# Substitutions at the Interface of a Minibinder for Listeria Antigen D

The target is antigen D from Listeria; the sequence used may be one domain of it.

Target sequence: MDRQLLKEKQIQLIFQLEQEENRFIRKRLIEELEYFEALGDREKGLLTAEQKLLILTPSEYREYKKTKSDVQISKLIGVSRSSLADWKRKKGLNRKKRQSVQREMIEVLAFHLDKSEEEIGSLPASAIECQYEAFVINESHN

Starting minibinder, the first incumbent: QFHLYEDIKKLKDDPEKGLKYVKEQYKILLENGDPDDDDYDDYELYYRIMIRILEKIIEQQKQ

A model of the two together, with the target as the first chain:
Amino acid sequence: MDRQLLKEKQIQLIFQLEQEENRFIRKRLIEELEYFEALGDREKGLLTAEQKLLILTPSEYREYKKTKSDVQISKLIGVSRSSLADWKRKKGLNRKKRQSVQREMIEVLAFHLDKSEEEIGSLPASAIECQYEAFVINESHN
Amino acid sequence: QFHLYEDIKKLKDDPEKGLKYVKEQYKILLENGDPDDDDYDDYELYYRIMIRILEKIIEQQKQ
């Protein structure tokens, strides 16, 4: 990419950031700015393996992951498999926590069905969602 | 914090307007959100469940 085009794109993203209030859109714009900065450093031949992982975004990784294994992704980027694994751990890509929305669904269902939260919470997430939907829809008619 | 049950009760008076709003917010999340953020999964679940429930309420109001 031409250096002038990189500069123009970065300026455009900064203007968009100054006007944007939605936090998800702002985060995307910041990630794009960081990406274009790393591209400028790449053009100077300065990228280490660490810098290659710095410019890799979780969003890019997930796009790759749709069609590629972690082995294929590490080769594509030019880093070791273990370096990619460490990057995933630092970015939190290797685990998920129970979310507060799901906890609310469990609490509402447990209360209205006269069951323990432990009993409801032991169900698969999709089952909790389906029961919650059915409960709320039934209440909206009554 | 998320108040799914209470928000549904507020939106059921005009569920088509609520659905339009929530669908737009869900689209913004999917197109611009980062699934690695701590609260992304909460927003995804919140909007997805809201959409499903509002769609069924609208469908049932046609009967």

Every structure and outcome below is computed by a prediction model, and none has been tested in the laboratory.

## Position 42 and the loop before helix 3

The first design carries I8R in helix 1 and D42E and I49V in helix 3. The model suggests that this trio leaves affinity for the target where it was. In the incumbent, D42 hydrogen-bonds to the target's S100 and to the backbone of S100 and V101. E42 instead forms salt bridges with the target's R23 and R26, in a different pose. R8 and V49 also trade their old contacts for new ones. The exchange may roughly balance, but the changed pose makes this uncertain. The starting design remains the incumbent.

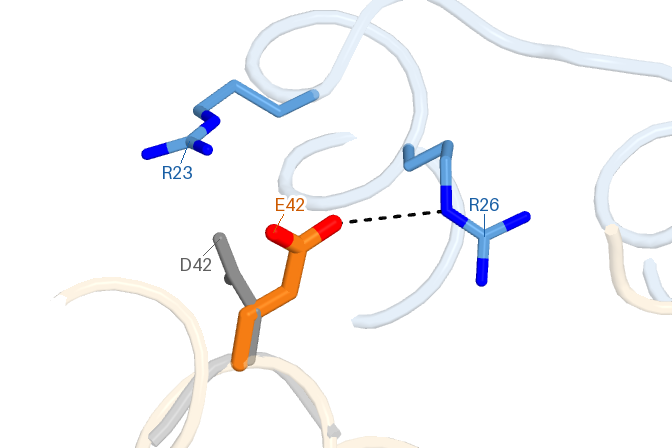
Close-up of D42E, with the old side chain gray, the new one orange, and the target's R23 and R26 blue. Only one of the repeated predictions is pictured each time, with dashes for its possible hydrogen bonds; the description keeps to bonds found in a majority of the models.

The second design combines L4K in helix 1, N32L in helix 2 and D42W in helix 3. The complex formed by the target and this binder is likely looser than with the incumbent. L4 packs on the target's M105 and Y132, N32 on F24 and I25, and D42 bonds around S100. The variant has no reliably modelled pose, so its new contacts are unknown. One inference is that K4 puts a charge where an oily side chain sat, while W42 removes one that was in use.

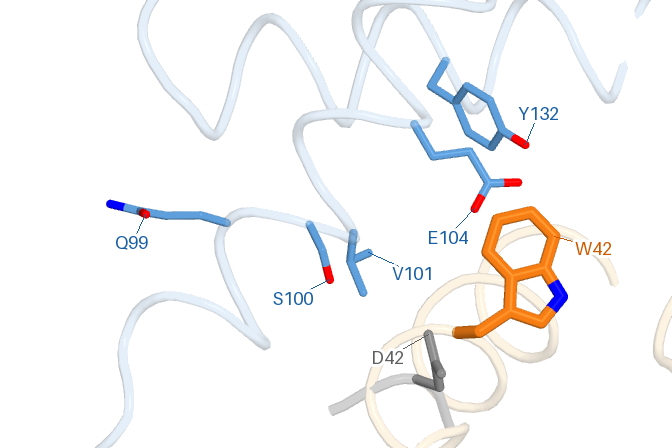
Close-up of D42W, with the target's Q99, S100, V101, E104 and Y132.

The third design substitutes P35Y and D37F in the loop before helix 3, and D42L at that helix's start. The short version for this set: likely worse binding than the incumbent's. P35 has no steady contact to lose, but D37 forms a salt bridge with the target's K27, and D42 holds its hydrogen bonds near S100. Neither F37 nor L42 can replace an acid's charge, which may contribute. The variant's own placement is too uncertain to show more.

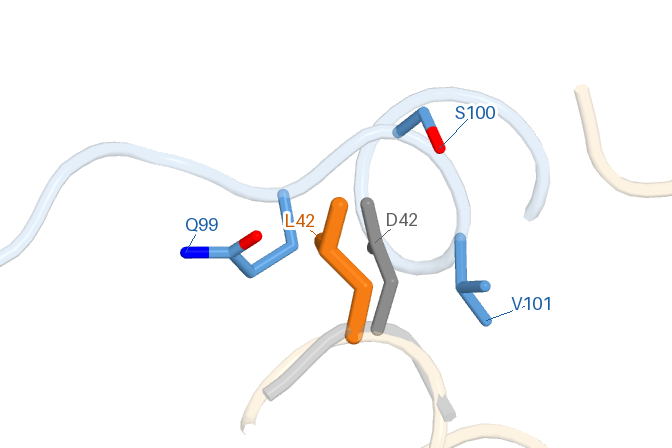
Close-up of D42L, with the target's Q99, S100 and V101.

The fourth design pairs L4K with P35Y. Together they probably impair binding relative to the incumbent, by the model's estimate. L4 sits in helix 1 against the target's M105 and Y132, while P35 touches nothing steadily. Placing charged K4 beside those largely apolar side chains is a plausible cost, although P35Y is not separated from it and the new pose is unreliable.

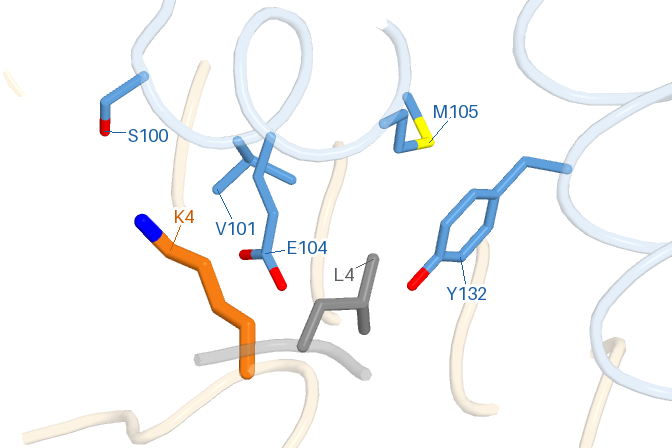
Close-up of L4K, with the target's S100, V101, E104, M105 and Y132.

## The middle of helix 1

The fifth design makes three substitutions in helix 1: E6A, K9Q and K10R. What happens to predicted binding with this set is that it goes up. None of the three original residues steadily contacts the target. Afterward, R10 packs on the target's F24 and its backbone hydrogen-bonds to N22, Q9 lightly meets V136 and E139, and A6 remains free. The pose also shifts, bringing Y5 to E139. These added contacts may help, but no single substitution can be credited. All three carry forward in the new incumbent.

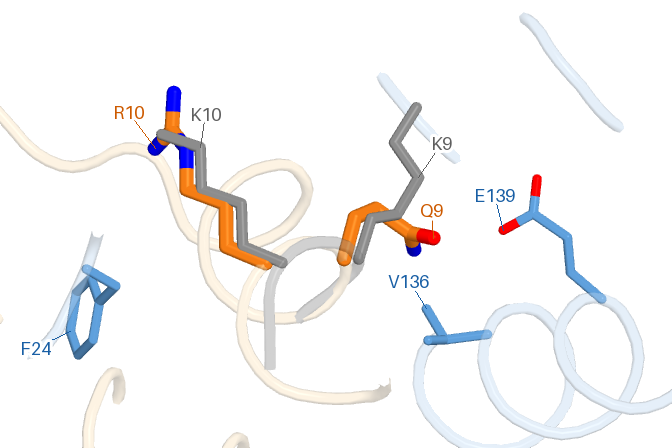
Close-up of K10R and K9Q, with the target's F24, V136 and E139.

The sixth design adds Q9M in helix 1 and Q61R near the end of helix 3. The pair seems to help, as the model sees it. Q9 makes only slight contact with the target's V136 and E139; M9 packs on E139 and S140. R61, previously without a contact, lightly touches S140. D42 also regains its hydrogen bonds to S100, while Y5 loses E139. Methionine's less polar side chain may suit packing here, though R61 arrives with it. Both substitutions join the incumbent.

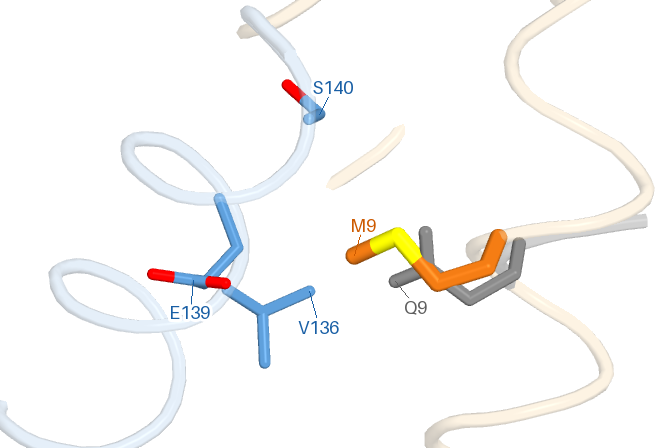
Close-up of Q9M, with the target's V136, E139 and S140.

## Helix 3 against the target's 132–137 stretch

The seventh design carries F2Y in the N-terminal loop and I53Y in helix 3. The model suggests that the pair leaves affinity for the target far lower than before. Both tyrosines keep the old packing, F2's on V101 and I53's on Y132, E133, V136 and I137. Each even gains a hydrogen bond, Y2 to S100 and Y53 to the backbone of E133. Elsewhere, L4 loses M105 and D42 loses V101. Those losses may matter, but the contacts do not explain so large a drop. The incumbent stays.

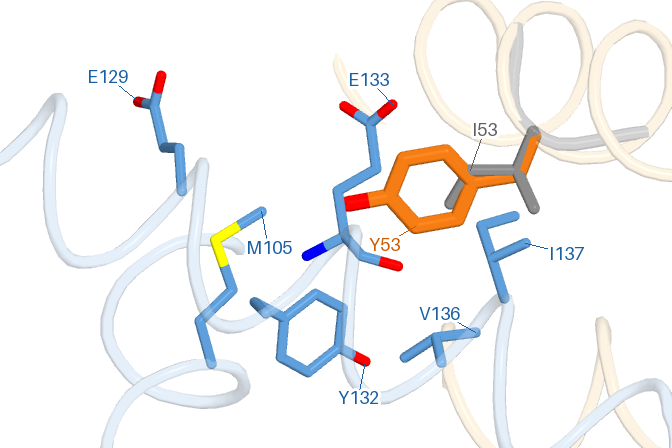
Close-up of I53Y, with the target's M105, E129, Y132, E133, V136 and I137.

The eighth design joins I8L in helix 1 with D42E and K56Q in helix 3. The complex formed by the target and this binder is likely looser than with the incumbent. Yet L8 still packs on V136, Q56 still packs on I137, and E42 keeps hydrogen bonds to S100 and V101. E42 does lose its packing on those two residues, and I53 loses I137. These are small differences, and the contacts leave the result largely unexplained. None of the three is kept.

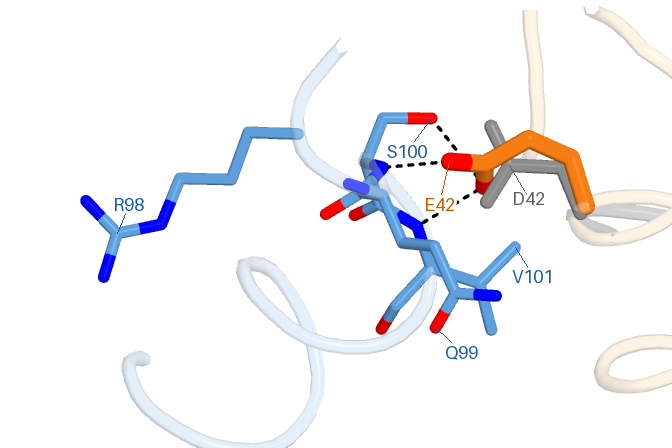
Close-up of D42E, with the target's R98, Q99, S100 and V101.

The ninth design combines L4F in helix 1 with I53V and K56E in helix 3. The short version for this set: likely much worse binding than the incumbent's. L4 packs on the target's M105 and Y132, I53 on the stretch from Y132 to I137, and K56 on I137. V53 offers less apolar surface than isoleucine, a possible cost. With no dependable pose for the variant, the three effects cannot be told apart, and the incumbent is unchanged.

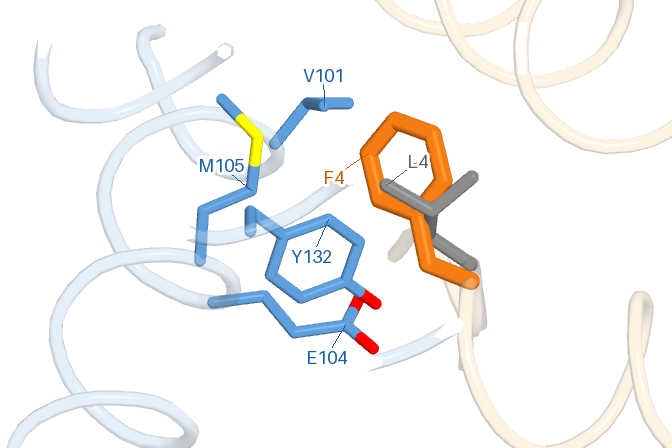
Close-up of L4F, with the target's V101, E104, M105 and Y132.

## The N-terminal segment

The tenth design places Q1G in the N-terminal loop and Y46K and K56G in helix 3. This trio probably improves binding over the incumbent, according to the model. Q1 has no steady contact, whereas G1's backbone hydrogen-bonds to the target's E31. K46 gives up a light touch on V101 and sits near K66, a like charge, while G56 keeps only slight contact with I137. The pose shifts so that F2 also packs on Q99 and S100, and H3 on K27. The firmer N-terminal contact may outweigh the losses, but the credit is shared. All three substitutions enter the new incumbent.

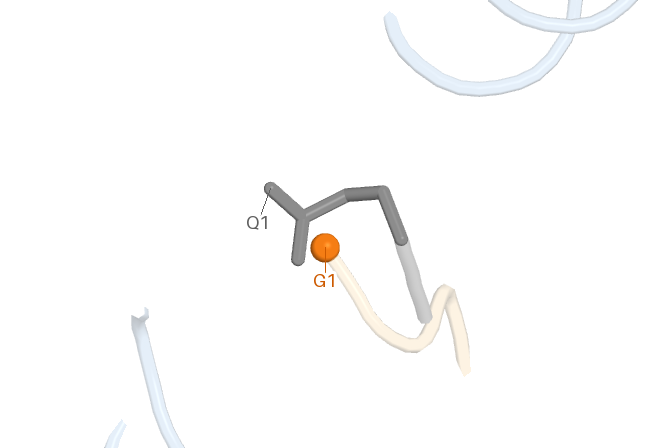
Close-up of Q1G, where no target residue is close enough to be drawn.

The eleventh design carries L4F in helix 1 and D42N in helix 3. What happens to predicted binding with this pair is that it goes down sharply. F4 retains M105 and Y132 and adds V101; N42 still hydrogen-bonds around S100 and V101. However, F2 loses Q99 and S100, and H3 loses K27. The bulkier F4 may disturb this neighboring segment, though N42 could contribute too. The incumbent holds.

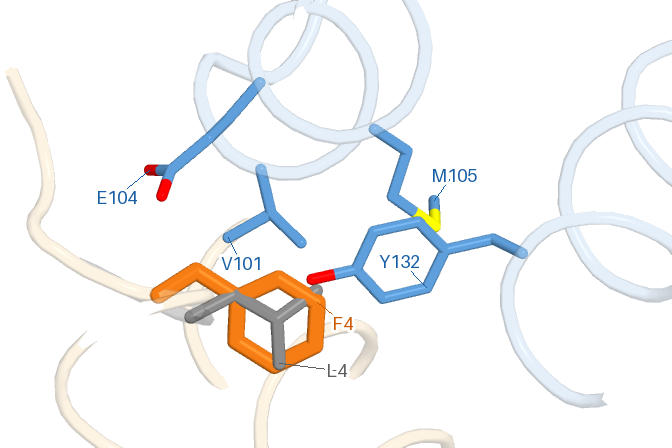
Close-up of L4F, with the target's V101, E104, M105 and Y132.

The twelfth design substitutes G1Q in the N-terminal loop, R10K in helix 1 and Y43K in helix 3. The set seems to hurt, in the model's view. G1 loses its backbone bond to E31, R10 its salt bridge with E32, and Y43 its hydrogen bond to R62's backbone and its packing on K65 and K66. None of the replacements makes a steady contact. At position 43, lysine's charge may be unwelcome beside two target lysines. The incumbent keeps its place.

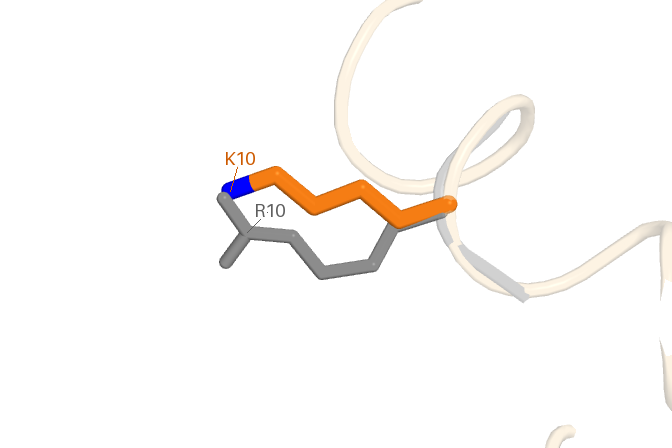
Close-up of R10K, where no target residue is close enough to be drawn.

The thirteenth design changes H3E in the N-terminal loop and L4G and K12L in helix 1. The model suggests that the trio leaves affinity for the target far lower than the incumbent's. H3 packs on the target's K27, R28 and E31 and hydrogen-bonds to E31; L4 packs on M105 and Y132; K12 packs on S140. G4 has no side chain to fill L4's place, and E3 would bring a like charge toward E31. Either could matter, but the variant's pose is not trustworthy. The substitutions are dropped.

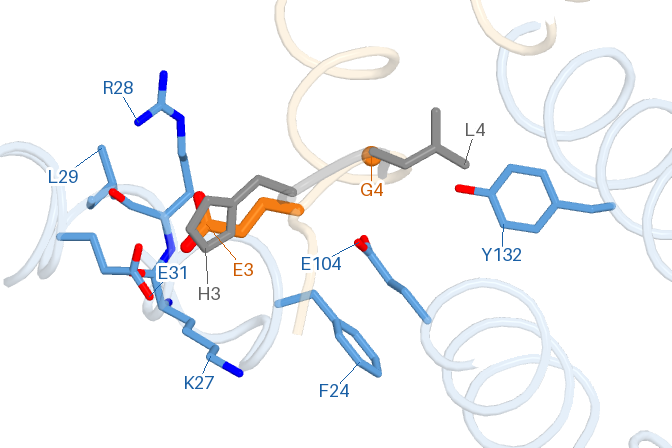
Close-up of H3E and L4G, with the target's F24, K27, R28, L29, E31, E104 and Y132.

## The charged loop and the far half of helix 3

The fourteenth design combines D34F in the loop with R52F and I57Y in helix 3. The complex formed by the target and this binder is likely far looser than with the incumbent. D34 barely reaches S69, so little is lost there. R52 forms salt bridges with the target's E129 and E133; F52 only packs, on E133 and I137. Y57 gains a hydrogen bond to V136's backbone but loses I137. The missing positive charge beside two acids is a likely contributor. The incumbent remains.

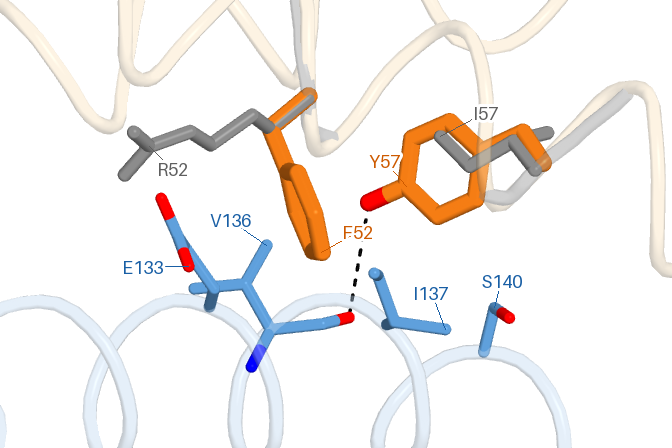
Close-up of R52F and I57Y, with the target's E133, V136, I137 and S140.

The fifteenth design carries R10A in helix 1, D37N in the loop and R52K in helix 3. The short version for these three: likely worse binding than the incumbent's. A10 loses the salt bridge with E32, N37 the one with K65, and K52 those with E129 and E133, despite keeping its positive charge. Losing so much charge pairing at once may explain the decline, without showing which position matters most. No change is retained.

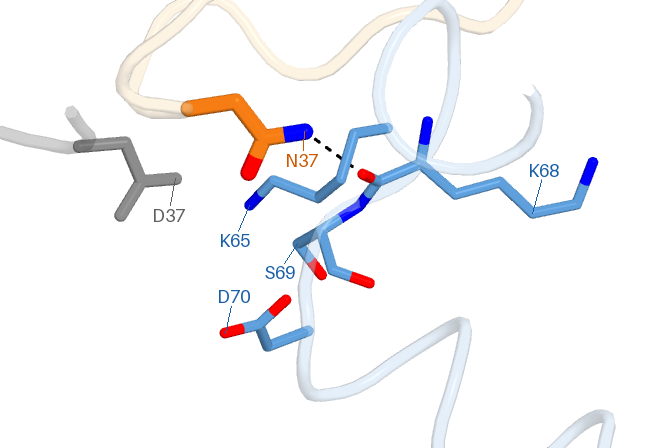
Close-up of D37N, with the target's K65, K68, S69 and D70.

The sixteenth design places F2W in the N-terminal loop, A6H in helix 1 and R48D in helix 3. Together they probably impair binding badly relative to the incumbent, the model indicates. W2 still packs on S100 and V101 but loses Q99. H6 loses A6's packing on I25 and R28, and H3 gives up K27, R28 and its bond to E31. D48 also puts an acid near the target's E129, where R48 made slight contact. The larger side chains may crowd this edge, but the three effects are inseparable.

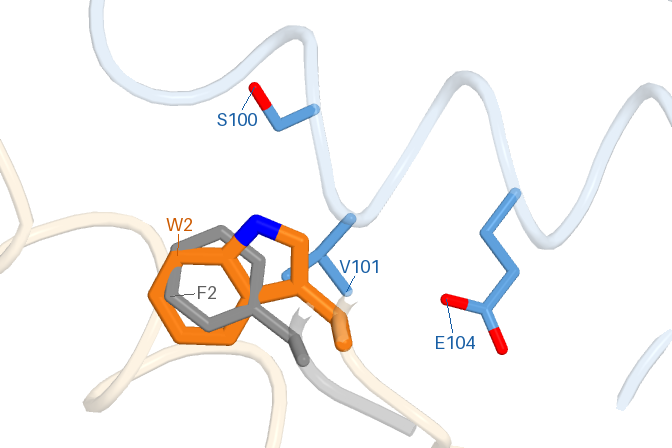
Close-up of F2W, with the target's S100, V101 and E104.

The tenth design is therefore the overall best, predicted to bind far better than the starting one. It carries Q1G, E6A, K9M, K10R, Y46K, K56G and Q61R.

Final sequence: GFHLYADIMRLKDDPEKGLKYVKEQYKILLENGDPDDDDYDDYELKYRIMIRILEGIIEQRKQ

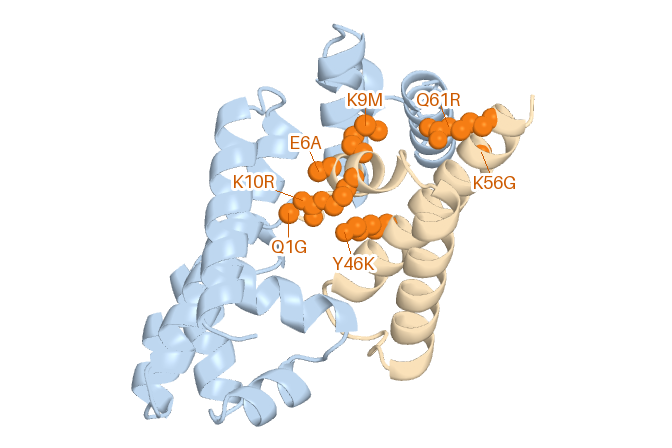
The whole final complex, with the target pale blue, the binder pale orange, and side chains that differ from the start shown as orange spheres.

## What this target wants from a binder

The predictions favor leucine at position 4, against the target's M105 and Y132: every design with lysine, phenylalanine or glycine there fares worse, always alongside other substitutions. They also favor keeping F2 by S100 and V101, and I53 along Y132 to I137, although the larger or smaller replacements were never tested alone.

Charge needs matching. An acid at 37 can pair with the target's K65, and arginines at 10 and 52 with E32 and with E129 and E133. Lysine at 10 or 52 loses those pairings in the model. D42 suits the S100–V101 edge; no replacement there improves the prediction, though glutamate once matches the incumbent in a different pose.

Small A6 and flexible, apolar M9 appear in the best design, as does G1, but each arrived with partners. The predictions advise against bulk at positions 2 and 4, lysine at 43 beside the target's lysines, and loss of the acids and arginines that pair across the interface. Kept contacts alone are no guarantee: some designs retain most of them and still fare worse.